User: What chemical problem does this site on TsaE, a tRNA threonylcarbamoyladenosine biosynthesis protein from Chlamydia, pose for a 67-residue minibinder?

Target: MGRYRRVTHSCEETIDLATRVGRDLTLGMVVLLSGDYGSGKTEFVRGIVQGFLGEAAVDQVASPSFALLHVYEAGGRRVCHYDLYRLETMDIKNGADLFQDAEEEDLICVEWPEAVNLLPQFRKSVCVQMRSLTDAQREVSIGVTDSCDLSFFMEND

Starting binder: PSDEVRVSTIYLLPQPDGSFRVLLVDRDGNERFATPEKAEKGVSQVEALRIMASVGRAIKEQARAER

Here is the predicted structure of the unmutated complex.
């Protein structure tokens, strides 16, 4: 299982790291993002979307916290960006229902995966854990399942 | 050339009676409820989540069926 850890020192640095990750992602992968409020999860999604869909996408990404799902589309590719935070208070019985019709044609990003019970076991997942160290510094820990082959982990950059 | 990013947004709206409605804002900014229009009541949680999952499929189909 590949693991990667880095401290970033600004929002831009977090987005740059996430952009490198996003360039390596493929359809059918699920990115699960955990961490407290203000830890940079949405900034990380911005980078993923930039790397996966292209630079024009970065300013369109917003937290879907008032919405459950944003769907970003460019160049025949799609990213489904969920924020499950608000579901924690809605007594969701079976979170897997959200993903029963998921297709391998999408990249899925999920903020707050821990807010919902009974999420499915994703075969190809990238788990991102974010933690605020200071006002500007974030600790980013990235783990992948064995079926994910990200060249990002194979290089020492 | 299609360098432009298009965004669709899906809201899960809890109602006062404990039911849910699902609102779609499509990539052109048009709003519609994805839940039944009859009565002002929502649907059950299970049905709302099922609608949420199927709306992602519907957005894909709409994008491919451009006029």
């Amino acid at each position: 299982m590949g693991r990667y850890r880095r401290v970033t020192h600004s929002c831009e640095e977090t987005i740059d790291l996430a952009t490198r990750v996003g360039r390596d992602l493929t359809l059918g992968m699920v990115v699960l993002l955990s961490g407290d409020y203000g830890s940079g999860k949405t900034e990380f999604v911005r980078g993923i979307v930039q790397g996966f869909l292209g630079e024009a996408a970065v300013d369109q990404v917003a937290s879907p916290s008032f919405a459950l799902l944003h769907v970003y589309e460019a160049g025949g590719r799609r990213v489904c960006h969920y924020d499950l935070y608000r579901l924690e208070t809605m007594d969701i019985k079976n979170g897997a229902d959200l993903f029963q019709d998921a297709e391998e044609e999408d990249l899925i990003c999920v903020e707050w995966p821990e807010a919902v019970n009974l999420l499915p076991q994703f075969r190809k997942s990238v788990c991102v854990q974010m933690r605020s160290l200071t006002d500007a510094q974030r600790e980013v820990s990235i783990g992948v399942t064995d079926s994910c082959d990200l060249s990002f982990f194979m290089e020492n950059d | 050339p299609s360098d432009e990013v298009r965004v669709s947004t899906i809201y899960l709206l809890p109602q006062p009676d404990g039911s849910f409605r699902v609102l779609l804002v499509d990539r052109d900014g048009n709003e519609r409820f994805a839940t039944p229009e009859k009565a002002e009541k929502g649907v059950s949680q299970v049905e709302a989540l099922r609608i949420m999952a199927s709306v992602g499929r519907a957005i894909k189909e709409q994008a491919r069926a451009e006029r």

Expert: The site combines a strand edge that needs hydrogen-bond partners, greasy side chains that need cover, and acidic groups that are costly to pull from water. The starting binder pairs its first strand with target L68 through E73 and lays its helix against L98 and D101. All structures and outcomes here are computed predictions, not measurements.

Each round modifies the parent sequence, the best design so far. Replaced residues are the binder's, and their contacts are the target's.

User: Strand residue T9 packs against and hydrogen-bonds to H70, while helix residue S54 grazes D101. Do T9Y and S54R weaken the interaction?

Expert: Yes, the predicted interaction weakens, so the parent stays. No reliable placement emerges for the binder. Tyrosine may be too bulky beside H70, but arginine could equally be responsible.

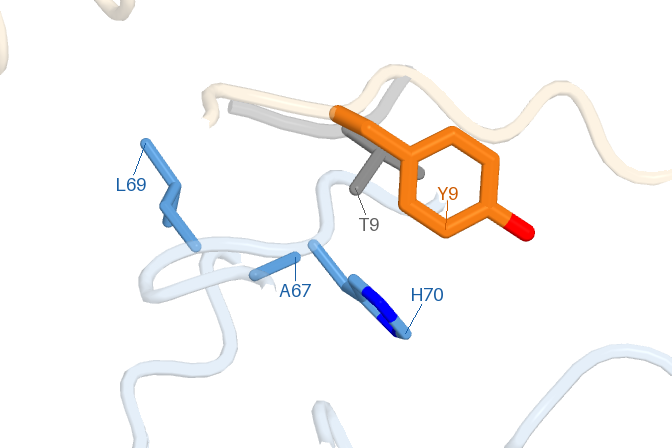
T9Y near target A67, L69 and H70, with the old side chain gray, the new one orange and target residues blue. The close-ups each come from a single predicted structure, whose polar contacts are dashed; the text goes by what most predictions agree on, which may be fewer bonds.

User: On the helix, V46 brushes D97 and M52 rests on L68. Is binding gained or reduced with V46D and M52V?

Expert: Gained, by a large predicted margin, and this becomes the parent sequence. V52 touches both L68 and L98, so a compact hydrophobic group may seat the helix better. D46 sits near the like-charged D97, normally a drawback. Neither replacement can be credited alone.

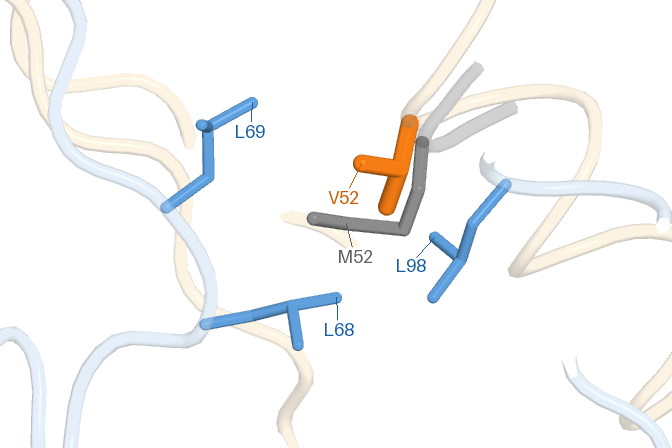
M52V with target L68, L69 and L98.

User: R6 pairs its backbone with E73, and helix residue L49 lies against D97 and L98. Do R6Y and L49I strengthen the binder's hold?

Expert: No, predicted binding stays roughly where it is, and the parent remains. Y6 keeps the backbone bond, which needs no particular side chain. I49 adds contact with I92, while binder R50 loses its salt bridge to D97, possibly an even trade.

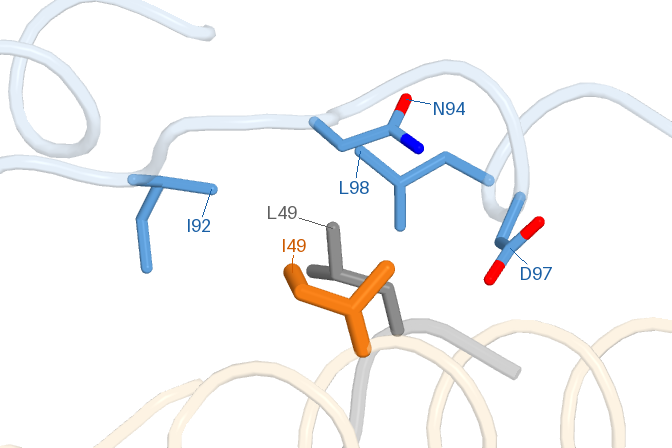
L49I among target I92, N94, D97 and L98.

User: Loop residue V5 sits on A56, A57 and Q60, and strand residue V7 on Q60 and Y72. We are deciding what to keep, so should V5L with V7M bind worse than the parent?

Expert: No, it should bind about the same, and the parent stands. L5 covers A57, Q60 and Y72, and M7 covers H70 and Y72. This patch seems to accept longer hydrophobic groups without rewarding them.

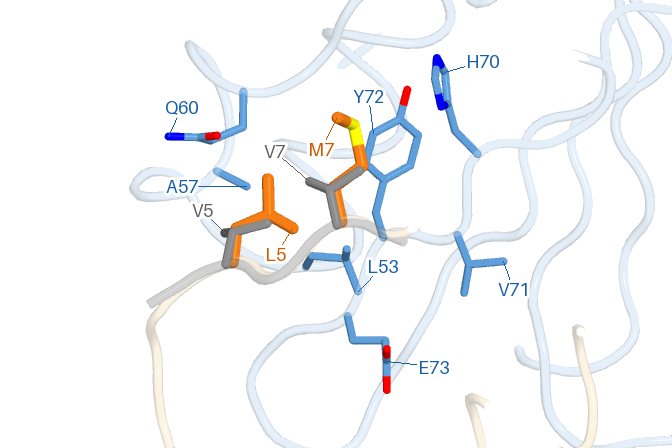
V5L and V7M near target A57, Q60, H70 and Y72.

User: Loop residue E4 skims E73 and A74, next to V5 on its A56, A57 and Q60 patch. True or false: E4W with V5I would favor binding.

Expert: False; the pair is predicted to disfavor binding and is dropped. W4 finds no stable partner, and I5 only brushes E73. Binder R6 loses its backbone bond and V7 its packing, suggesting that this end of the strand peels away.

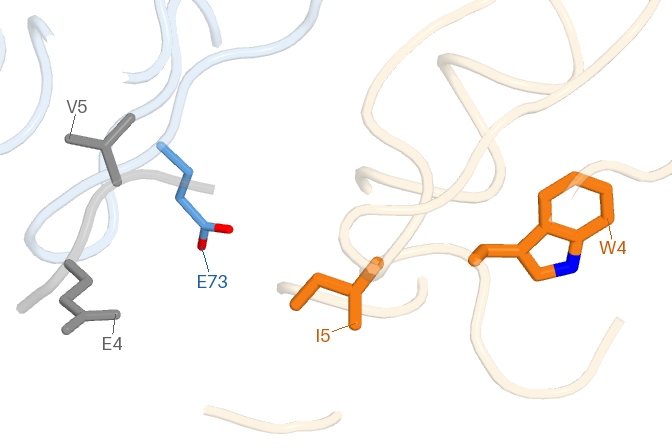
E4W and V5I near target E73, with the earlier binder superimposed on the new pose.

User: On the helix, R57 forms a salt bridge with D101, while K60 touches R78 and bonds to the E104 backbone. Do R57Q and K60A weaken the interaction?

Expert: No, the modelled interaction is essentially unaffected, so the parent stays. Q57 hardly reaches D101, and A60 still meets R78. The lost polar bonds may be worth little because water competes for them.

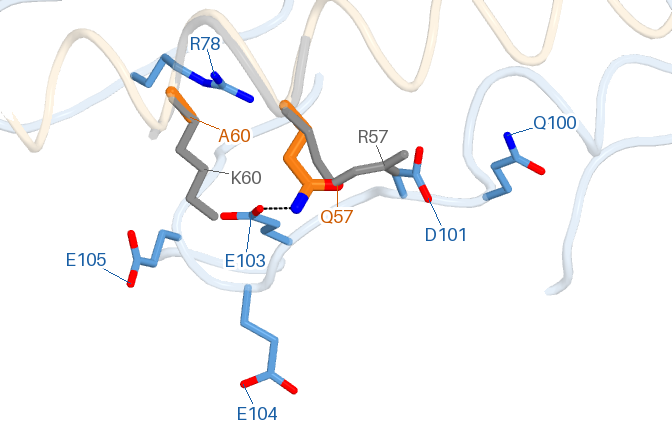
R57Q and K60A near target R78, D101 and E104.

User: V7 rests on Q60 and Y72, and R57 pairs with D101. Is binding gained or reduced with V7I and R57M?

Expert: Reduced in the prediction, so both are discarded. The binder shifts, I7 just grazes V71, and binder V5 leaves its patch. M57 touches D101 without a salt bridge. Since glutamine at 57 is tolerated, disturbed packing around position 7 is a likelier cause than the lost charge.

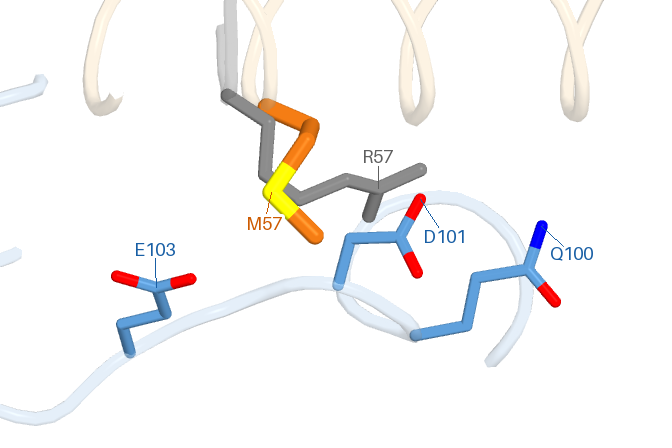
R57M beside target Q100, D101 and E103.

User: E4 lightly touches E73 and A74, and helix residue A63 lightly touches E73. Do E4Q and A63V strengthen the hold?

Expert: No, computed binding hardly moves, and the parent is kept. Both new side chains make the same glancing contacts, probably too peripheral to matter.

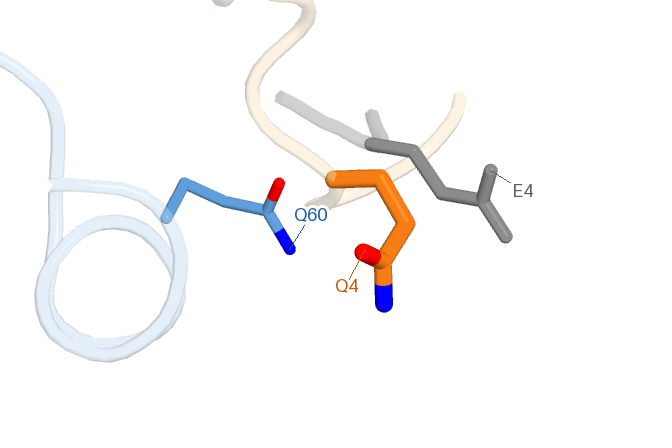
E4Q with target Q60.

User: V7 covers Q60 and Y72, while I10 packs on L69 and pairs its backbone with L68 and L69. Should V7T with I10V bind worse than the parent?

Expert: No, about the same is expected, and the parent stands. T7 hydrogen-bonds to Q60 and still touches Y72, while V10 keeps the contacts of isoleucine. Both are beta-branched, which likely preserves the strand.

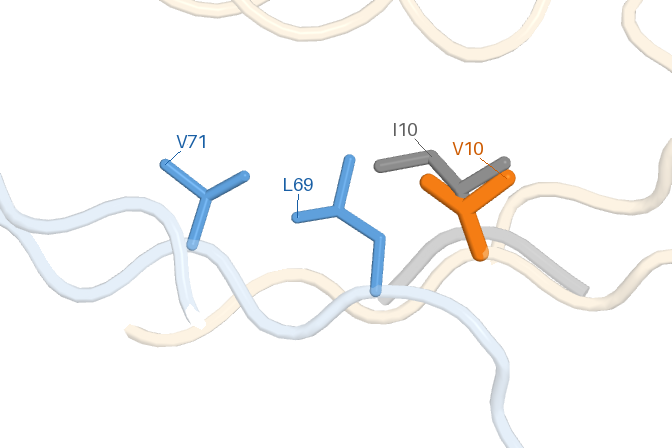
I10V beside target L69 and V71.

User: V5 lies on A56, A57 and Q60, and the binder's terminal R67 touches G76. True or false: V5K with R67E would favor binding.

Expert: False; predicted binding suffers, and the parent stays. Neither new residue holds a contact, and binder R6 and V7 again lose their grip. A charge at position 5 may unseat the strand, though R67E could contribute.

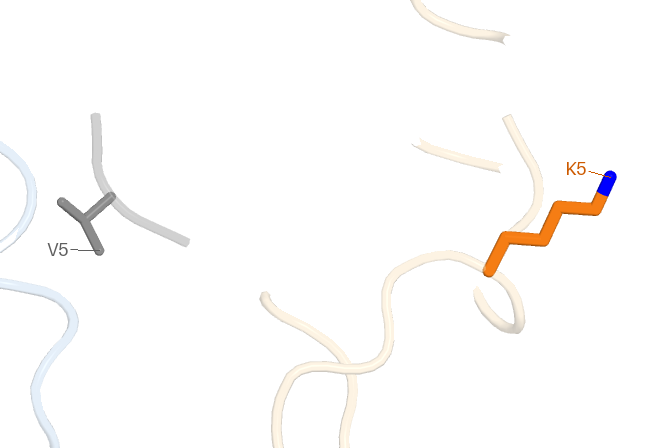
V5K, with the earlier binder superimposed on the new pose.

User: Starting again from V5 on that patch and R57 paired with D101, do V5I and R57N weaken the interaction?

Expert: No, it is essentially unchanged in the model, so the parent remains. I5 settles on L53, A56 and Y72, while N57 skims D101 and E103. Isoleucine can therefore fit here, which casts suspicion on E4W in the earlier pairing. The salt bridge again looks dispensable.

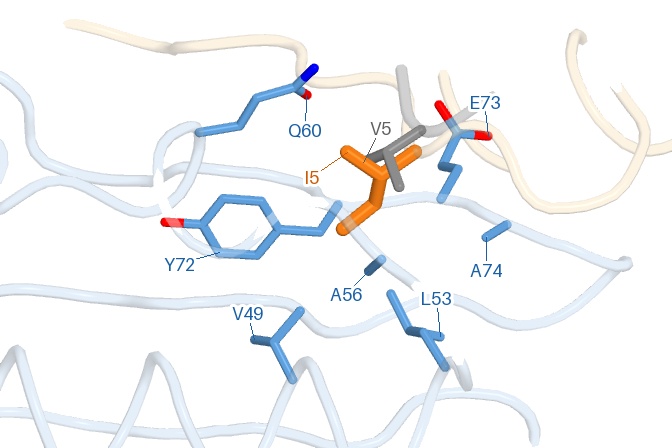
V5I among target L53, A56, Q60 and Y72.

User: Strand residue Y11 lies on F66 and A67, and A63 brushes E73. Is binding gained or reduced with Y11F and A63S?

Expert: Gained, according to the prediction, making this the new parent sequence. F11 keeps the same nonpolar partners, and S63 hydrogen-bonds to E73. Shedding a hydroxyl beside a greasy surface and adding one beside a carboxylate could each help.

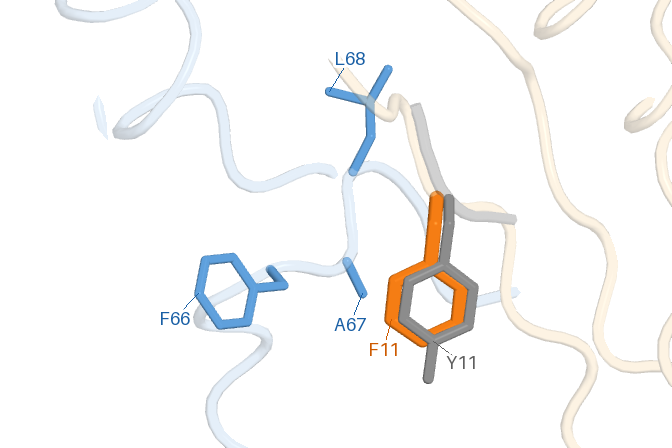
Y11F against target F66, A67 and L68.

User: I10 packs on L69 within the strand pairing, and F20, on the second strand, touches M90 and I92. Do I10K and F20Y strengthen the hold?

Expert: No, predicted binding gets far weaker, and both are rejected. K10 keeps the backbone bonds and L69 contact and even forms a salt bridge with D101. Y20 retains only M90, and binder P14 moves from M90 to F66. Placing polar groups against hydrophobic surface probably costs more than the bridge repays.

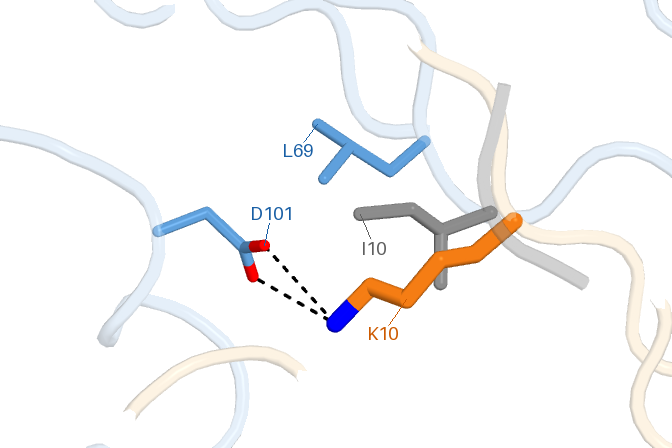
I10K with target L69 and D101.

User: Strand residue L12 packs on L68 and M90, while loop residue E40 has no lasting contact. Should L12V with E40A bind worse than the parent?

Expert: Yes, the prediction is worse, so the parent stays. V12 keeps the same partners and A40 has none, so the contacts do not explain the loss. Valine may simply fill the space less well.

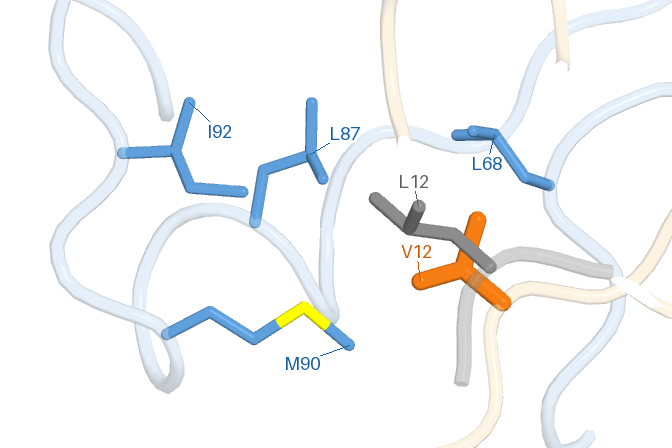
L12V near target L68, L87, M90 and I92.

User: On the helix, Q45 bonds to the D91 backbone and packs on I92, while G56 makes no steady contact. True or false: Q45A with G56L would favor binding.

Expert: True in the prediction, and this becomes the parent sequence. L56 packs against L69, V71 and C80. A45 only skims M90, D91 and I92, but binder D46 now touches I92 and bonds to the K93 backbone. Leucine plausibly fills a hydrophobic gap and steadies the helix, although its effect is not isolated.

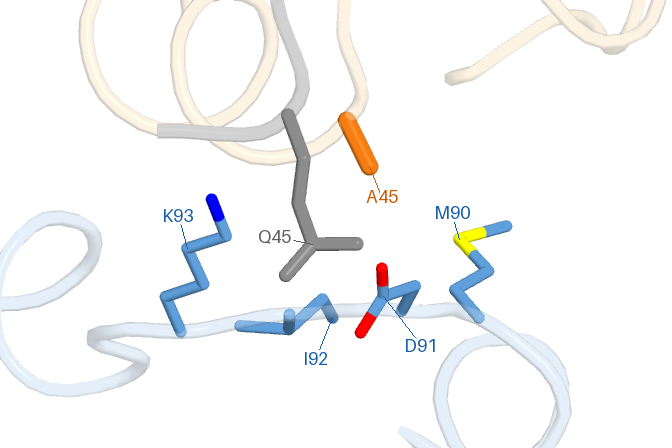
Q45A near target M90, D91, I92 and K93.

User: Loop residue S2 grazes G75, and helix residue E47 has no stable partner. Do S2P and E47A weaken the interaction?

Expert: No, the computed interaction is much the same, and the parent stands. Neither new residue engages the target, which probably explains the indifference.

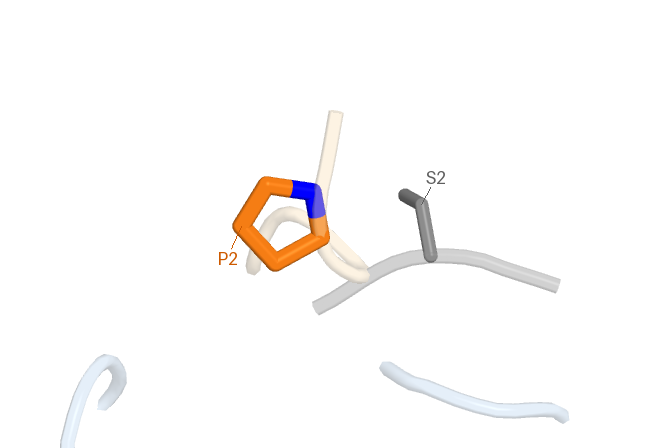
S2P on the binder.

User: E4 skims E73 and A74, and helix residue I59 packs on V71. Is binding gained or reduced with E4R and I59V?

Expert: Neither; predicted binding is unchanged, and the parent stays. R4 forms no salt bridge with E73, and V59 only brushes V71 and E73. Binder L56 also loses V71, so packing at this edge seems forgiving.

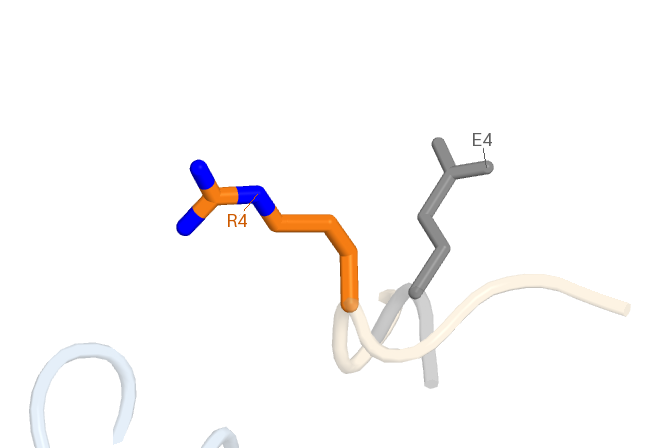
E4R on the binder.

User: Which design comes out best overall?

Expert: The one carrying Y11F, Q45A, V46D, M52V, G56L and A63S. It is predicted to bind far better than the start, with a confidently modelled interface.

Final binder: PSDEVRVSTIFLLPQPDGSFRVLLVDRDGNERFATPEKAEKGVSADEALRIVASVLRAIKEQSRAER

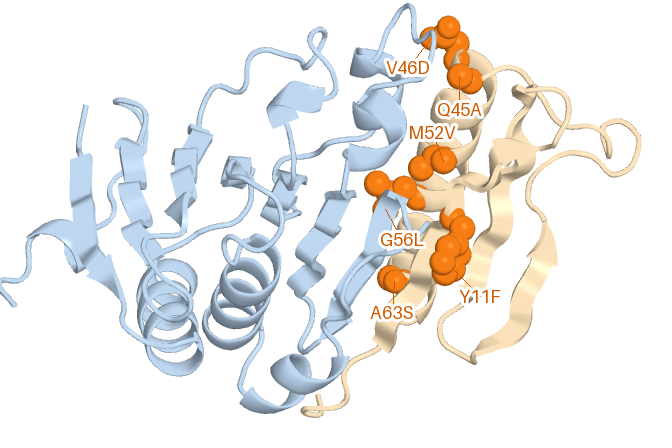
The final complex, with the target pale blue, the binder pale orange and side chains that differ from the start as orange spheres.

User: What does this target want from a binder?

Expert: The predictions favor a strand whose positions 6, 8 and 10 pair with the backbone of target L68 through E73, flanked by hydrophobic packing. That means an aliphatic group at binder position 5, valine, threonine or methionine at 7, isoleucine or valine at 10, leucine at 12, and phenylalanine at 11 and 20. Threonine at 9 suits target H70.

On the helix, they favor leucine or isoleucine at 49, valine at 52 and leucine at 56, covering target L68, L69, V71, C80 and L98. Serine at 63 supplies a partner for target E73, and alanine at 45 accompanies aspartate at 46, which bonds to the target's backbone. The charges at 57 and 60 appear optional.

The predictions argue against lysine at 5 or 10, large aromatics at 4 or 9, isoleucine at 7 and shortening position 12. Because every replacement comes paired with another, these individual preferences remain inferences.